# Side-chain requirements for a nanobody against a PTS EIIB domain

The site on this PTS EIIB type-2 domain-containing protein from Eubacteriales posed a mixed chemical problem. A nanobody had to accommodate a helix bearing a histidine and several acidic side chains, a largely nonpolar patch, and glycine-containing loops with exposed backbone. All structures and binding outcomes were computed, not measured.

Target sequence: MGRTVKLMVACGSGIATSTHAASIVQEYMDERKIPISIMTCSVQDLANRLTGCDVILSTAQVSFESGLPVFNGVPLLTGVGDEELLEKLAEKIKEISEKN

Starting nanobody: QVQLQESGGGLVQAGGSLRLSCTTSGFTSDTYIDSWFRQAPGEEREFVGAIFSGDDATDYADSVEGRFTISRDNAKNTFYLQMNSLKTEDTAVYYCARVDWVEVGGYLRKGRQVWGQGTQVTVSS

Folding the sequences together gives this model.
Amino acid sequence: MGRTVKLMVACGSGIATSTHAASIVQEYMDERKIPISIMTCSVQDLANRLTGCDVILSTAQVSFESGLPVFNGVPLLTGVGDEELLEKLAEKIKEISEKN
Amino acid sequence: QVQLQESGGGLVQAGGSLRLSCTTSGFTSDTYIDSWFRQAPGEEREFVGAIFSGDDATDYADSVEGRFTISRDNAKNTFYLQMNSLKTEDTAVYYCARVDWVEVGGYLRKGRQVWGQGTQVTVSS
């Protein structure tokens, strides 16, 4: 069992959209026994909130170099392409979790 | 039984404005997301923007941010796309969509996803 991966979920407006996306991710990972710690913020705050984060999931464009993997979260809002996104996200999280 | 219908498309000059409407019927979920997509000839469908049922939080594609606004009128079961400062590249068929998110055991699961039939927007130079 690897370490718990820290995911930042960011949206362009409102806390409700990032909370919604975070809930979908949390359920997906819980069902698959993948340990994850999820935080939420606005994209405007993102550059100041990356300490300790391993992965970013954002519904808005991330306009700066974060040095972290960035996933497009829009499919979790629209329901179009959400399964493929969740599969790719889970694969990355497992990879990070098992490093060292 | 769940239906979405767009209206308000048409021909408009570049720099002009247009408001699209999407009337919804047959929904019973408390949590849903309403969205606008568009598709130009020969291109893939493109996300335009979305509005969340709870607090009306919105998200927009970068190409329309600052020019387009989504709003909702629950009394009329209608949500809108206000398009300002239109450009010729905004020419497309615009689709509205809704996805229900159903709470099961404290988690959200994707439920029904429904699309409208589309409305044409043509922006002339």

Each round ranked a variant against the reference, the best design up to that point. Changes came in pairs, so their individual effects could only be inferred. Residues belong to the binder unless labelled as the target's.

## Round 1: Y107R and K110H

The Y107R/K110H mutant was classified as strongly affinity-reducing in the prediction. In CDR3, Y107 had hydrogen-bonded to target D30, and K110 had formed a salt bridge with target D82. A mostly neutral histidine would probably lose that pairing, but the variant could not be placed reliably.

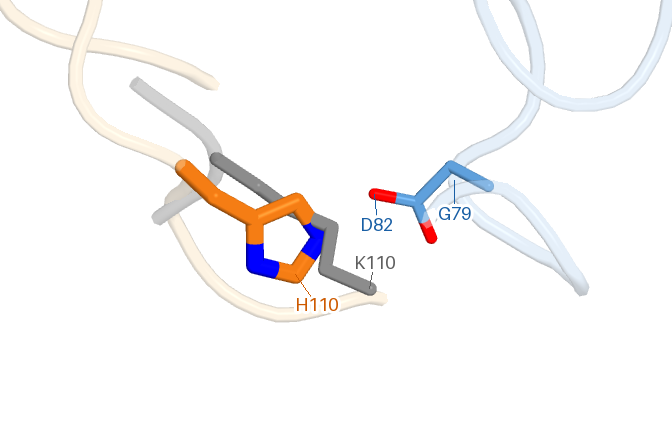
K110H overlaid on the reference pose near target G79 and D82, with the old side chain gray, the new one orange and target residues blue. The close-ups each come from a single predicted structure, whose polar contacts are dashed; a bond that most other predictions lack is treated as absent in the text.

## Round 2: V99S and W101T

For V99S with W101T, the predicted binding verdict was much worse. V99 had rested against target T78, and W101 against target H20 and I24. No dependable pose emerged; two small polar residues plausibly left too little nonpolar surface.

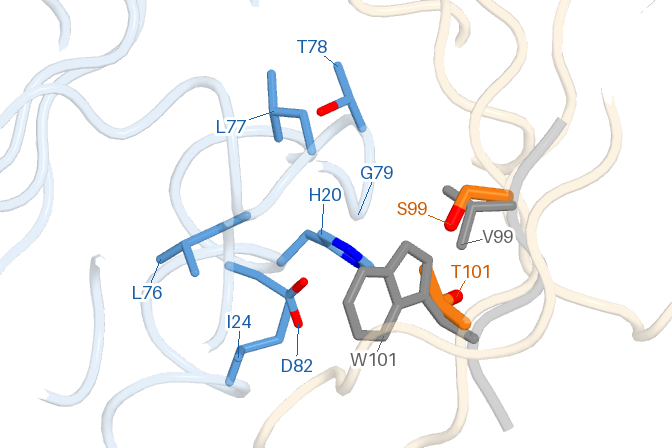
W101T and V99S overlaid on the reference pose near target H20, I24 and T78.

## Round 3: D55F and Y107H

In the D55F/Y107H mutant, modelled binding was greatly diminished. D55 in CDR2 had only grazed target I15 and A16, whereas Y107 had lain along target Q26 and E27. Histidine may have been too short to replace tyrosine, although the new contacts were uncertain.

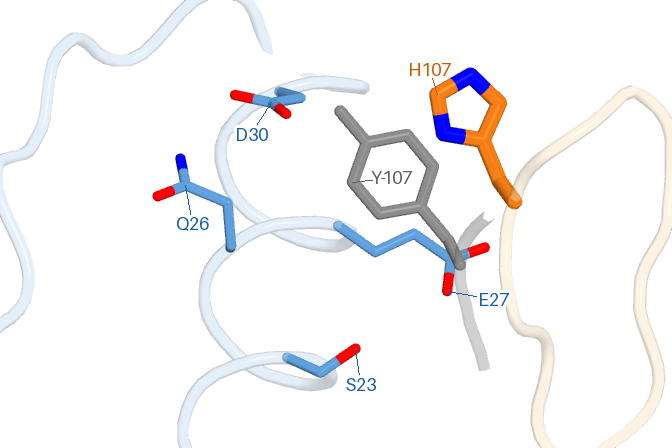
Y107H beside target S23, Q26, E27 and D30.

## Round 4: A57V and R109T

With A57V and R109T, the predicted interaction was severely undermined. A57 in CDR2 had touched target G14, and R109 had formed salt bridges with target E27 and E31. Losing that positive charge was a likely cost, though no reliable pose confirmed it.

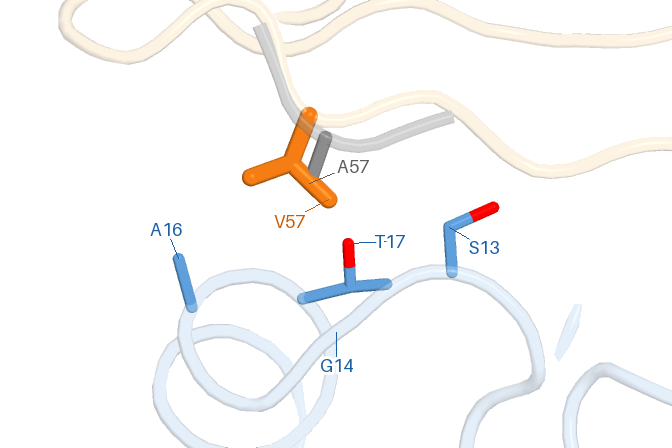
A57V beside target S13, G14, A16 and T17.

## Round 5: L108P and Q113L

The prediction classified L108P with Q113L as affinity-enhancing. In CDR3, P108 kept leucine's contacts with target H20 and S23 and added target I24. L113 gave up a hydrogen bond to the target T78 backbone and only brushed that region, while W101 gained packing against target G79. Proline may have stiffened the loop in a suitable shape. Both changes were carried forward.

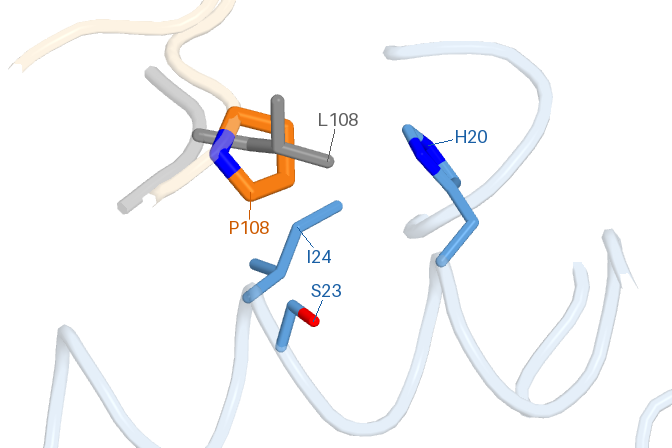
L108P beside target H20, S23 and I24.

## Round 6: I33T and W101F

The computed binding verdict on I33T with W101F was an improvement. In CDR1, T33 lost isoleucine's contact with target H20 but stayed against target L77 and hydrogen-bonded to its backbone. F101 still packed against target H20, shedding tryptophan's other contacts, including a bond to that same backbone. Threonine's hydroxyl may thus have taken over a polar role from tryptophan. This variant became the reference.

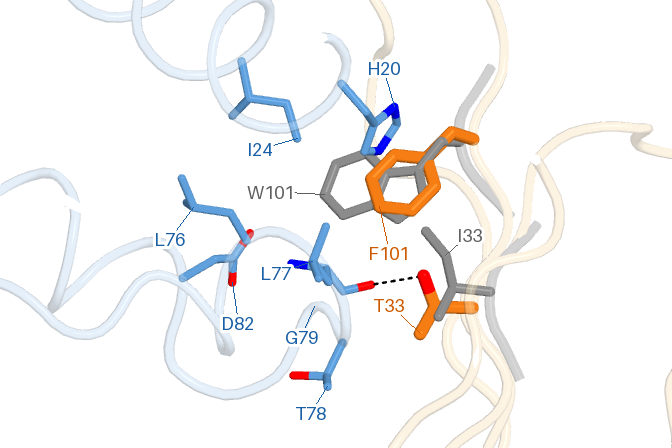
W101F and I33T near target H20, I24, L77 and G79.

## Round 7: T31Y and P108T

The T31Y/P108T mutant showed diminished binding in the model. Y31 in CDR1 hydrogen-bonded to target H20, which threonine had only skimmed, and T108 bonded to target S23. Elsewhere, D55 lost a bond to the target A16 backbone. That loss, or greater flexibility without proline, may have outweighed the new bonds.

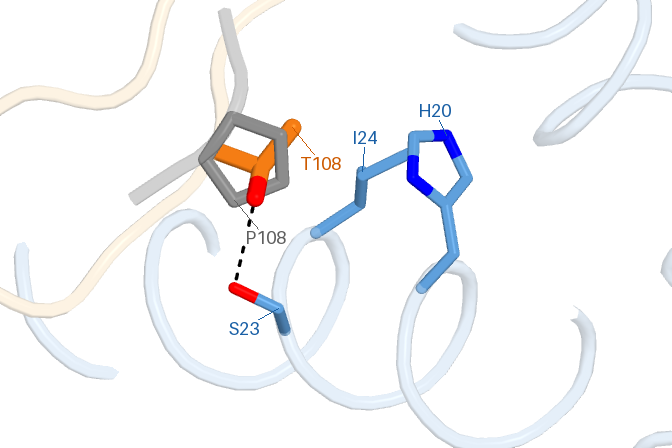
P108T beside target H20, S23 and I24.

## Round 8: R109M and L113I

R109M and L113I together severely undermined the computed interaction. L113 had rested on target V80, and R109 had paired with target E27 and E31. The variant's pose was unresolved, but uncharged methionine could not form those salt bridges, echoing round 4.

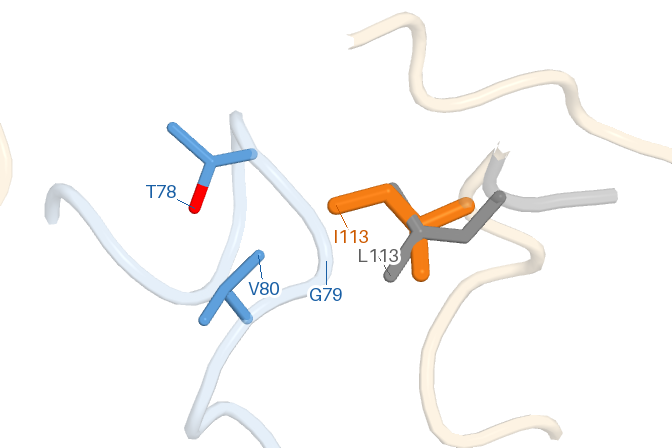
L113I overlaid on the reference pose near target T78, G79 and V80.

## Round 9: T33F and K110L

The predicted classification of T33F with K110L was strongly affinity-reducing. Neither new side chain could reproduce the hydrogen bonds to the backbone of target L77 and G79, or lysine's salt bridge with target D82. Without a trustworthy pose, this explanation remained tentative.

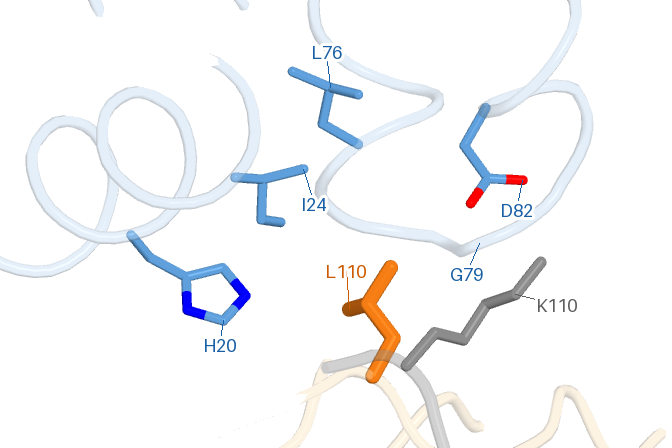
K110L overlaid on the reference pose near target L76, G79 and D82.

## Round 10: Y107R and K110T

For Y107R with K110T, the modelled binding verdict was far worse. R107 formed salt bridges with target E27 and D30 but lost tyrosine's packing against target S23 and Q26. T110 made only a hydrogen bond to target D82. The new charge pairs apparently could not compensate for the missing ring and lysine.

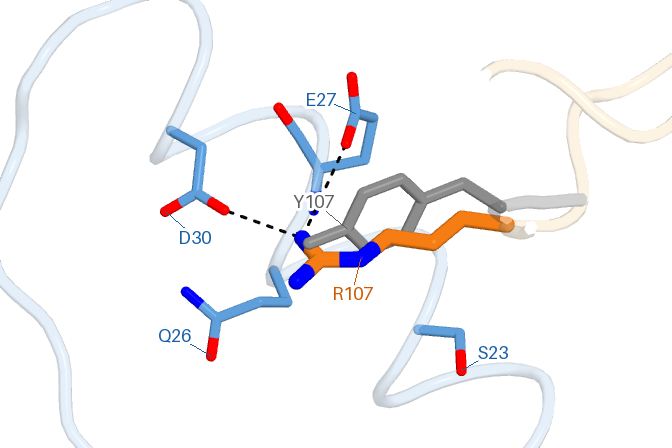
Y107R beside target S23, Q26, E27 and D30.

## Round 11: S35A and D55W

In the S35A/D55W mutant, predicted binding was sharply diminished. Position 35 in CDR1 stayed at the fringe of target T78. D55 had hydrogen-bonded to target A16 and T17, whereas W55 offered packing alone. Aspartate probably suited this first turn of a helix, where backbone amides lack partners.

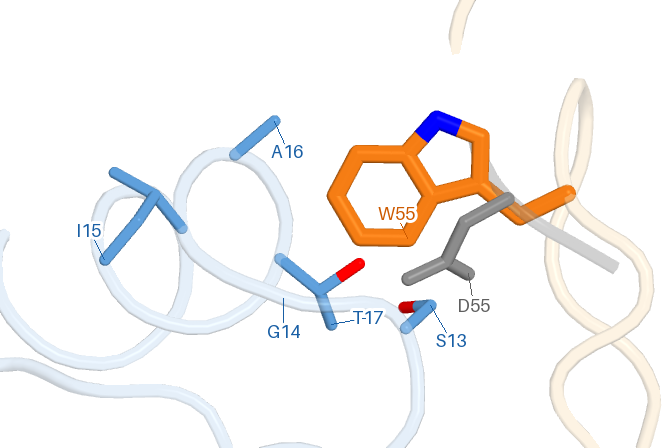
D55W near target S13 to T17, with the reference binder overlaid on the new pose.

## Round 12: A57V and Y107T

Owing to A57V and Y107T, the modelled interaction was undermined. Position 57 shifted its contact from target S13 to T17. T107 touched target E27 but no longer reached target S23, Q26 or D30, suggesting that it was too short to span the helix face.

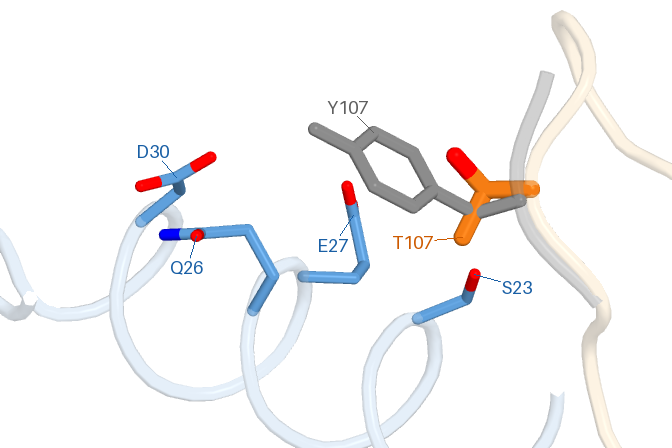
Y107T beside target S23, Q26, E27 and D30.

## Round 13: F52M and G54L

The F52M/G54L mutant was predicted to be roughly affinity-neutral. In CDR2, M52 kept target T17 and gained target L77, while L54 picked up target A16 and H20, previously covered by F52. The nonpolar packing seemed merely redistributed, and the reference was retained.

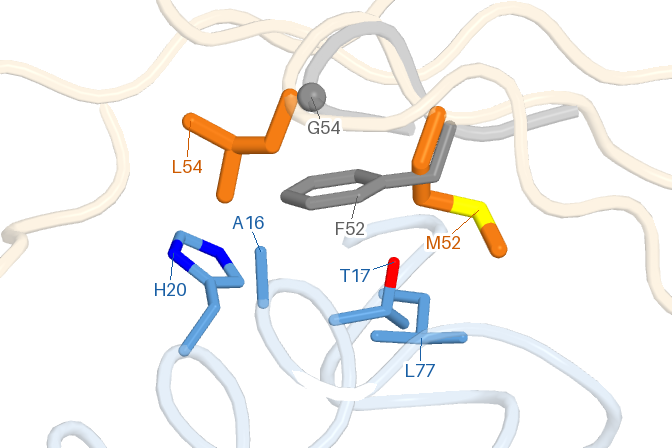
F52M and G54L near target A16, T17, H20 and L77.

## Round 14: D55S and F101M

Predicted binding was judged much worse for D55S with F101M. M101 preserved packing against target H20, but S55 made no lasting contact, and Y107 lost target S23 and Q26. Serine presumably lacked the reach and charge for aspartate's hydrogen bonds.

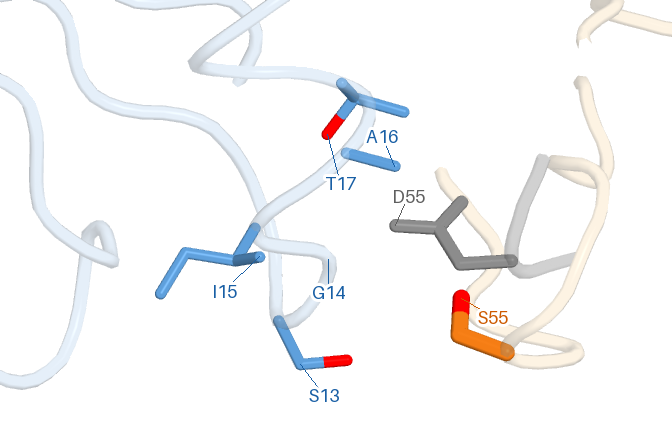
D55S beside target S13 to T17.

## Round 15: P108I and L113R

The P108I/L113R mutant had greatly diminished computed binding. I108 added packing against target I24 and a backbone hydrogen bond to target S23, while R113 traded target V80 for G79. F52, D55 and Y107 each lost an interaction, so the local gains may have come with a poorer overall fit.

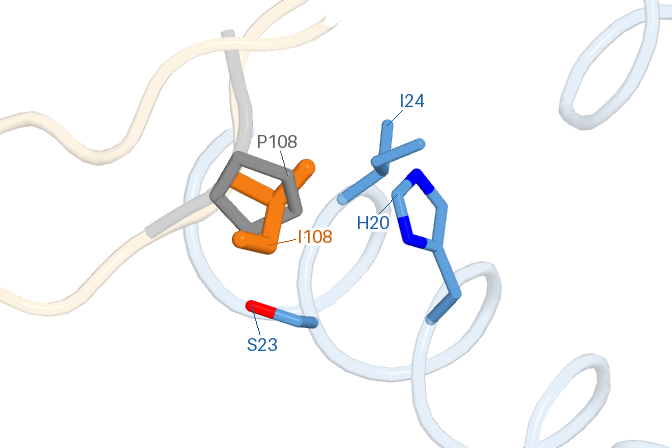
P108I beside target H20, S23 and I24.

## Round 16: T33E and V99W

With T33E and V99W, the predicted interaction was badly undermined. T33 had bonded to the target L77 backbone, and V99 had sat against target T78 and G79. Larger residues may have crowded this stretch or buried a charge, but no credible pose was obtained.

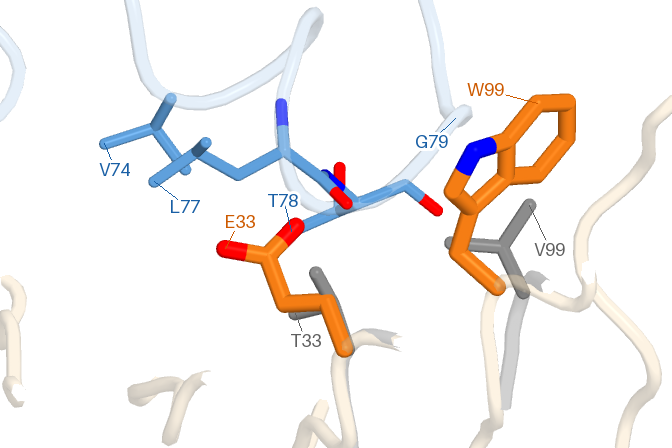
V99W and T33E overlaid on the reference pose near target V74, L77, T78 and G79.

## Round 17: D55W and L113R

The computed classification of D55W with L113R was strongly affinity-reducing. W55 lay against target A16 and T17 without aspartate's hydrogen bonds. R113 kept target V80 and bonded to the target G79 backbone, apparently without offsetting that loss.

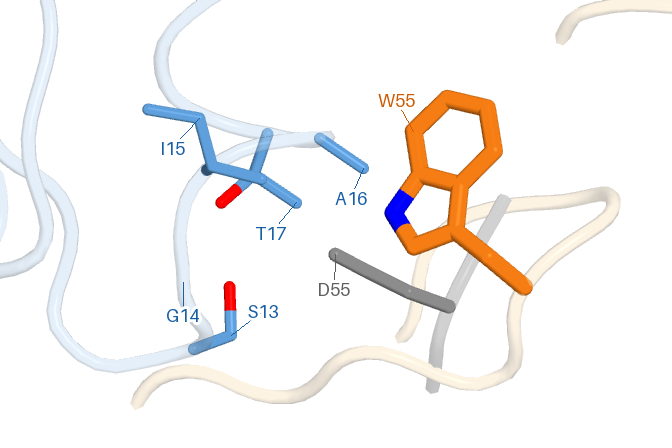
D55W beside target S13 to T17.

## Round 18: F101M and Y107S

For F101M with Y107S, the predicted binding verdict was far worse. M101 kept target H20 and added target L77, but S107 replaced all of tyrosine's contacts with a hydrogen bond to target E27. D55 also lost contact with target A16. Reduced coverage of the helix was again a plausible cause.

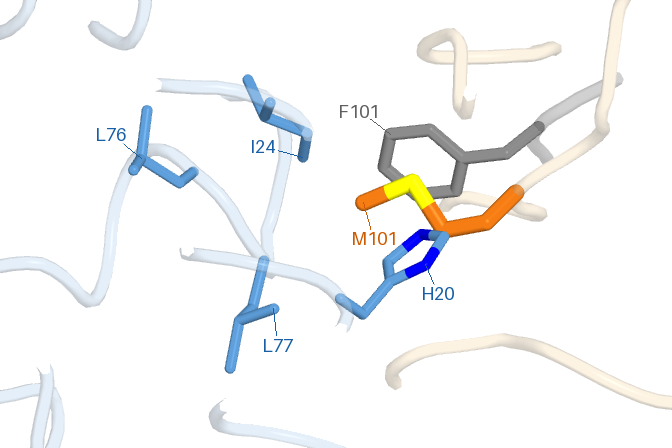
F101M near target H20, I24, L76 and L77.

## What the predictions favored

The best design came from round 6 and carried I33T, W101F, L108P and Q113L. It ranked far above the start, and its interface was predicted with moderate confidence.

Final sequence: QVQLQESGGGLVQAGGSLRLSCTTSGFTSDTYTDSWFRQAPGEEREFVGAIFSGDDATDYADSVEGRFTISRDNAKNTFYLQMNSLKTEDTAVYYCARVDFVEVGGYPRKGRLVWGQGTQVTVSS

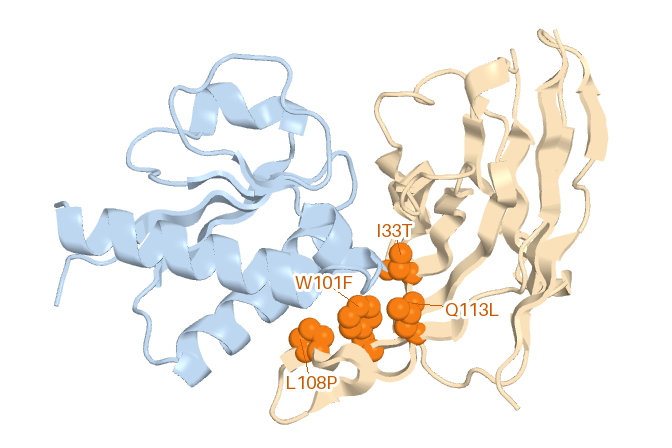
The final complex, with the target pale blue, the binder pale orange and side chains differing from the start as orange spheres.

Along the target's acidic helix, the predictions favored tyrosine at 107, proline at 108 and a positive R109 opposite target E27 and E31, with aromatic F101 against target H20. K110 supplied another charge pair, with target D82. Exposed target backbone was best met by short hydrogen-bonding residues, T33 and D55. V99 and L113, with the untested framework residues F37, F47 and W115, covered the patch around target T78 and V80, while positions 52 and 54 tolerated a different nonpolar arrangement.

Within the limits of paired changes, the predictions argued against removing either positive charge, replacing Y107 or D55, or adding bulk at 33 and 99. Extra local contacts generally did not help when established ones were lost elsewhere.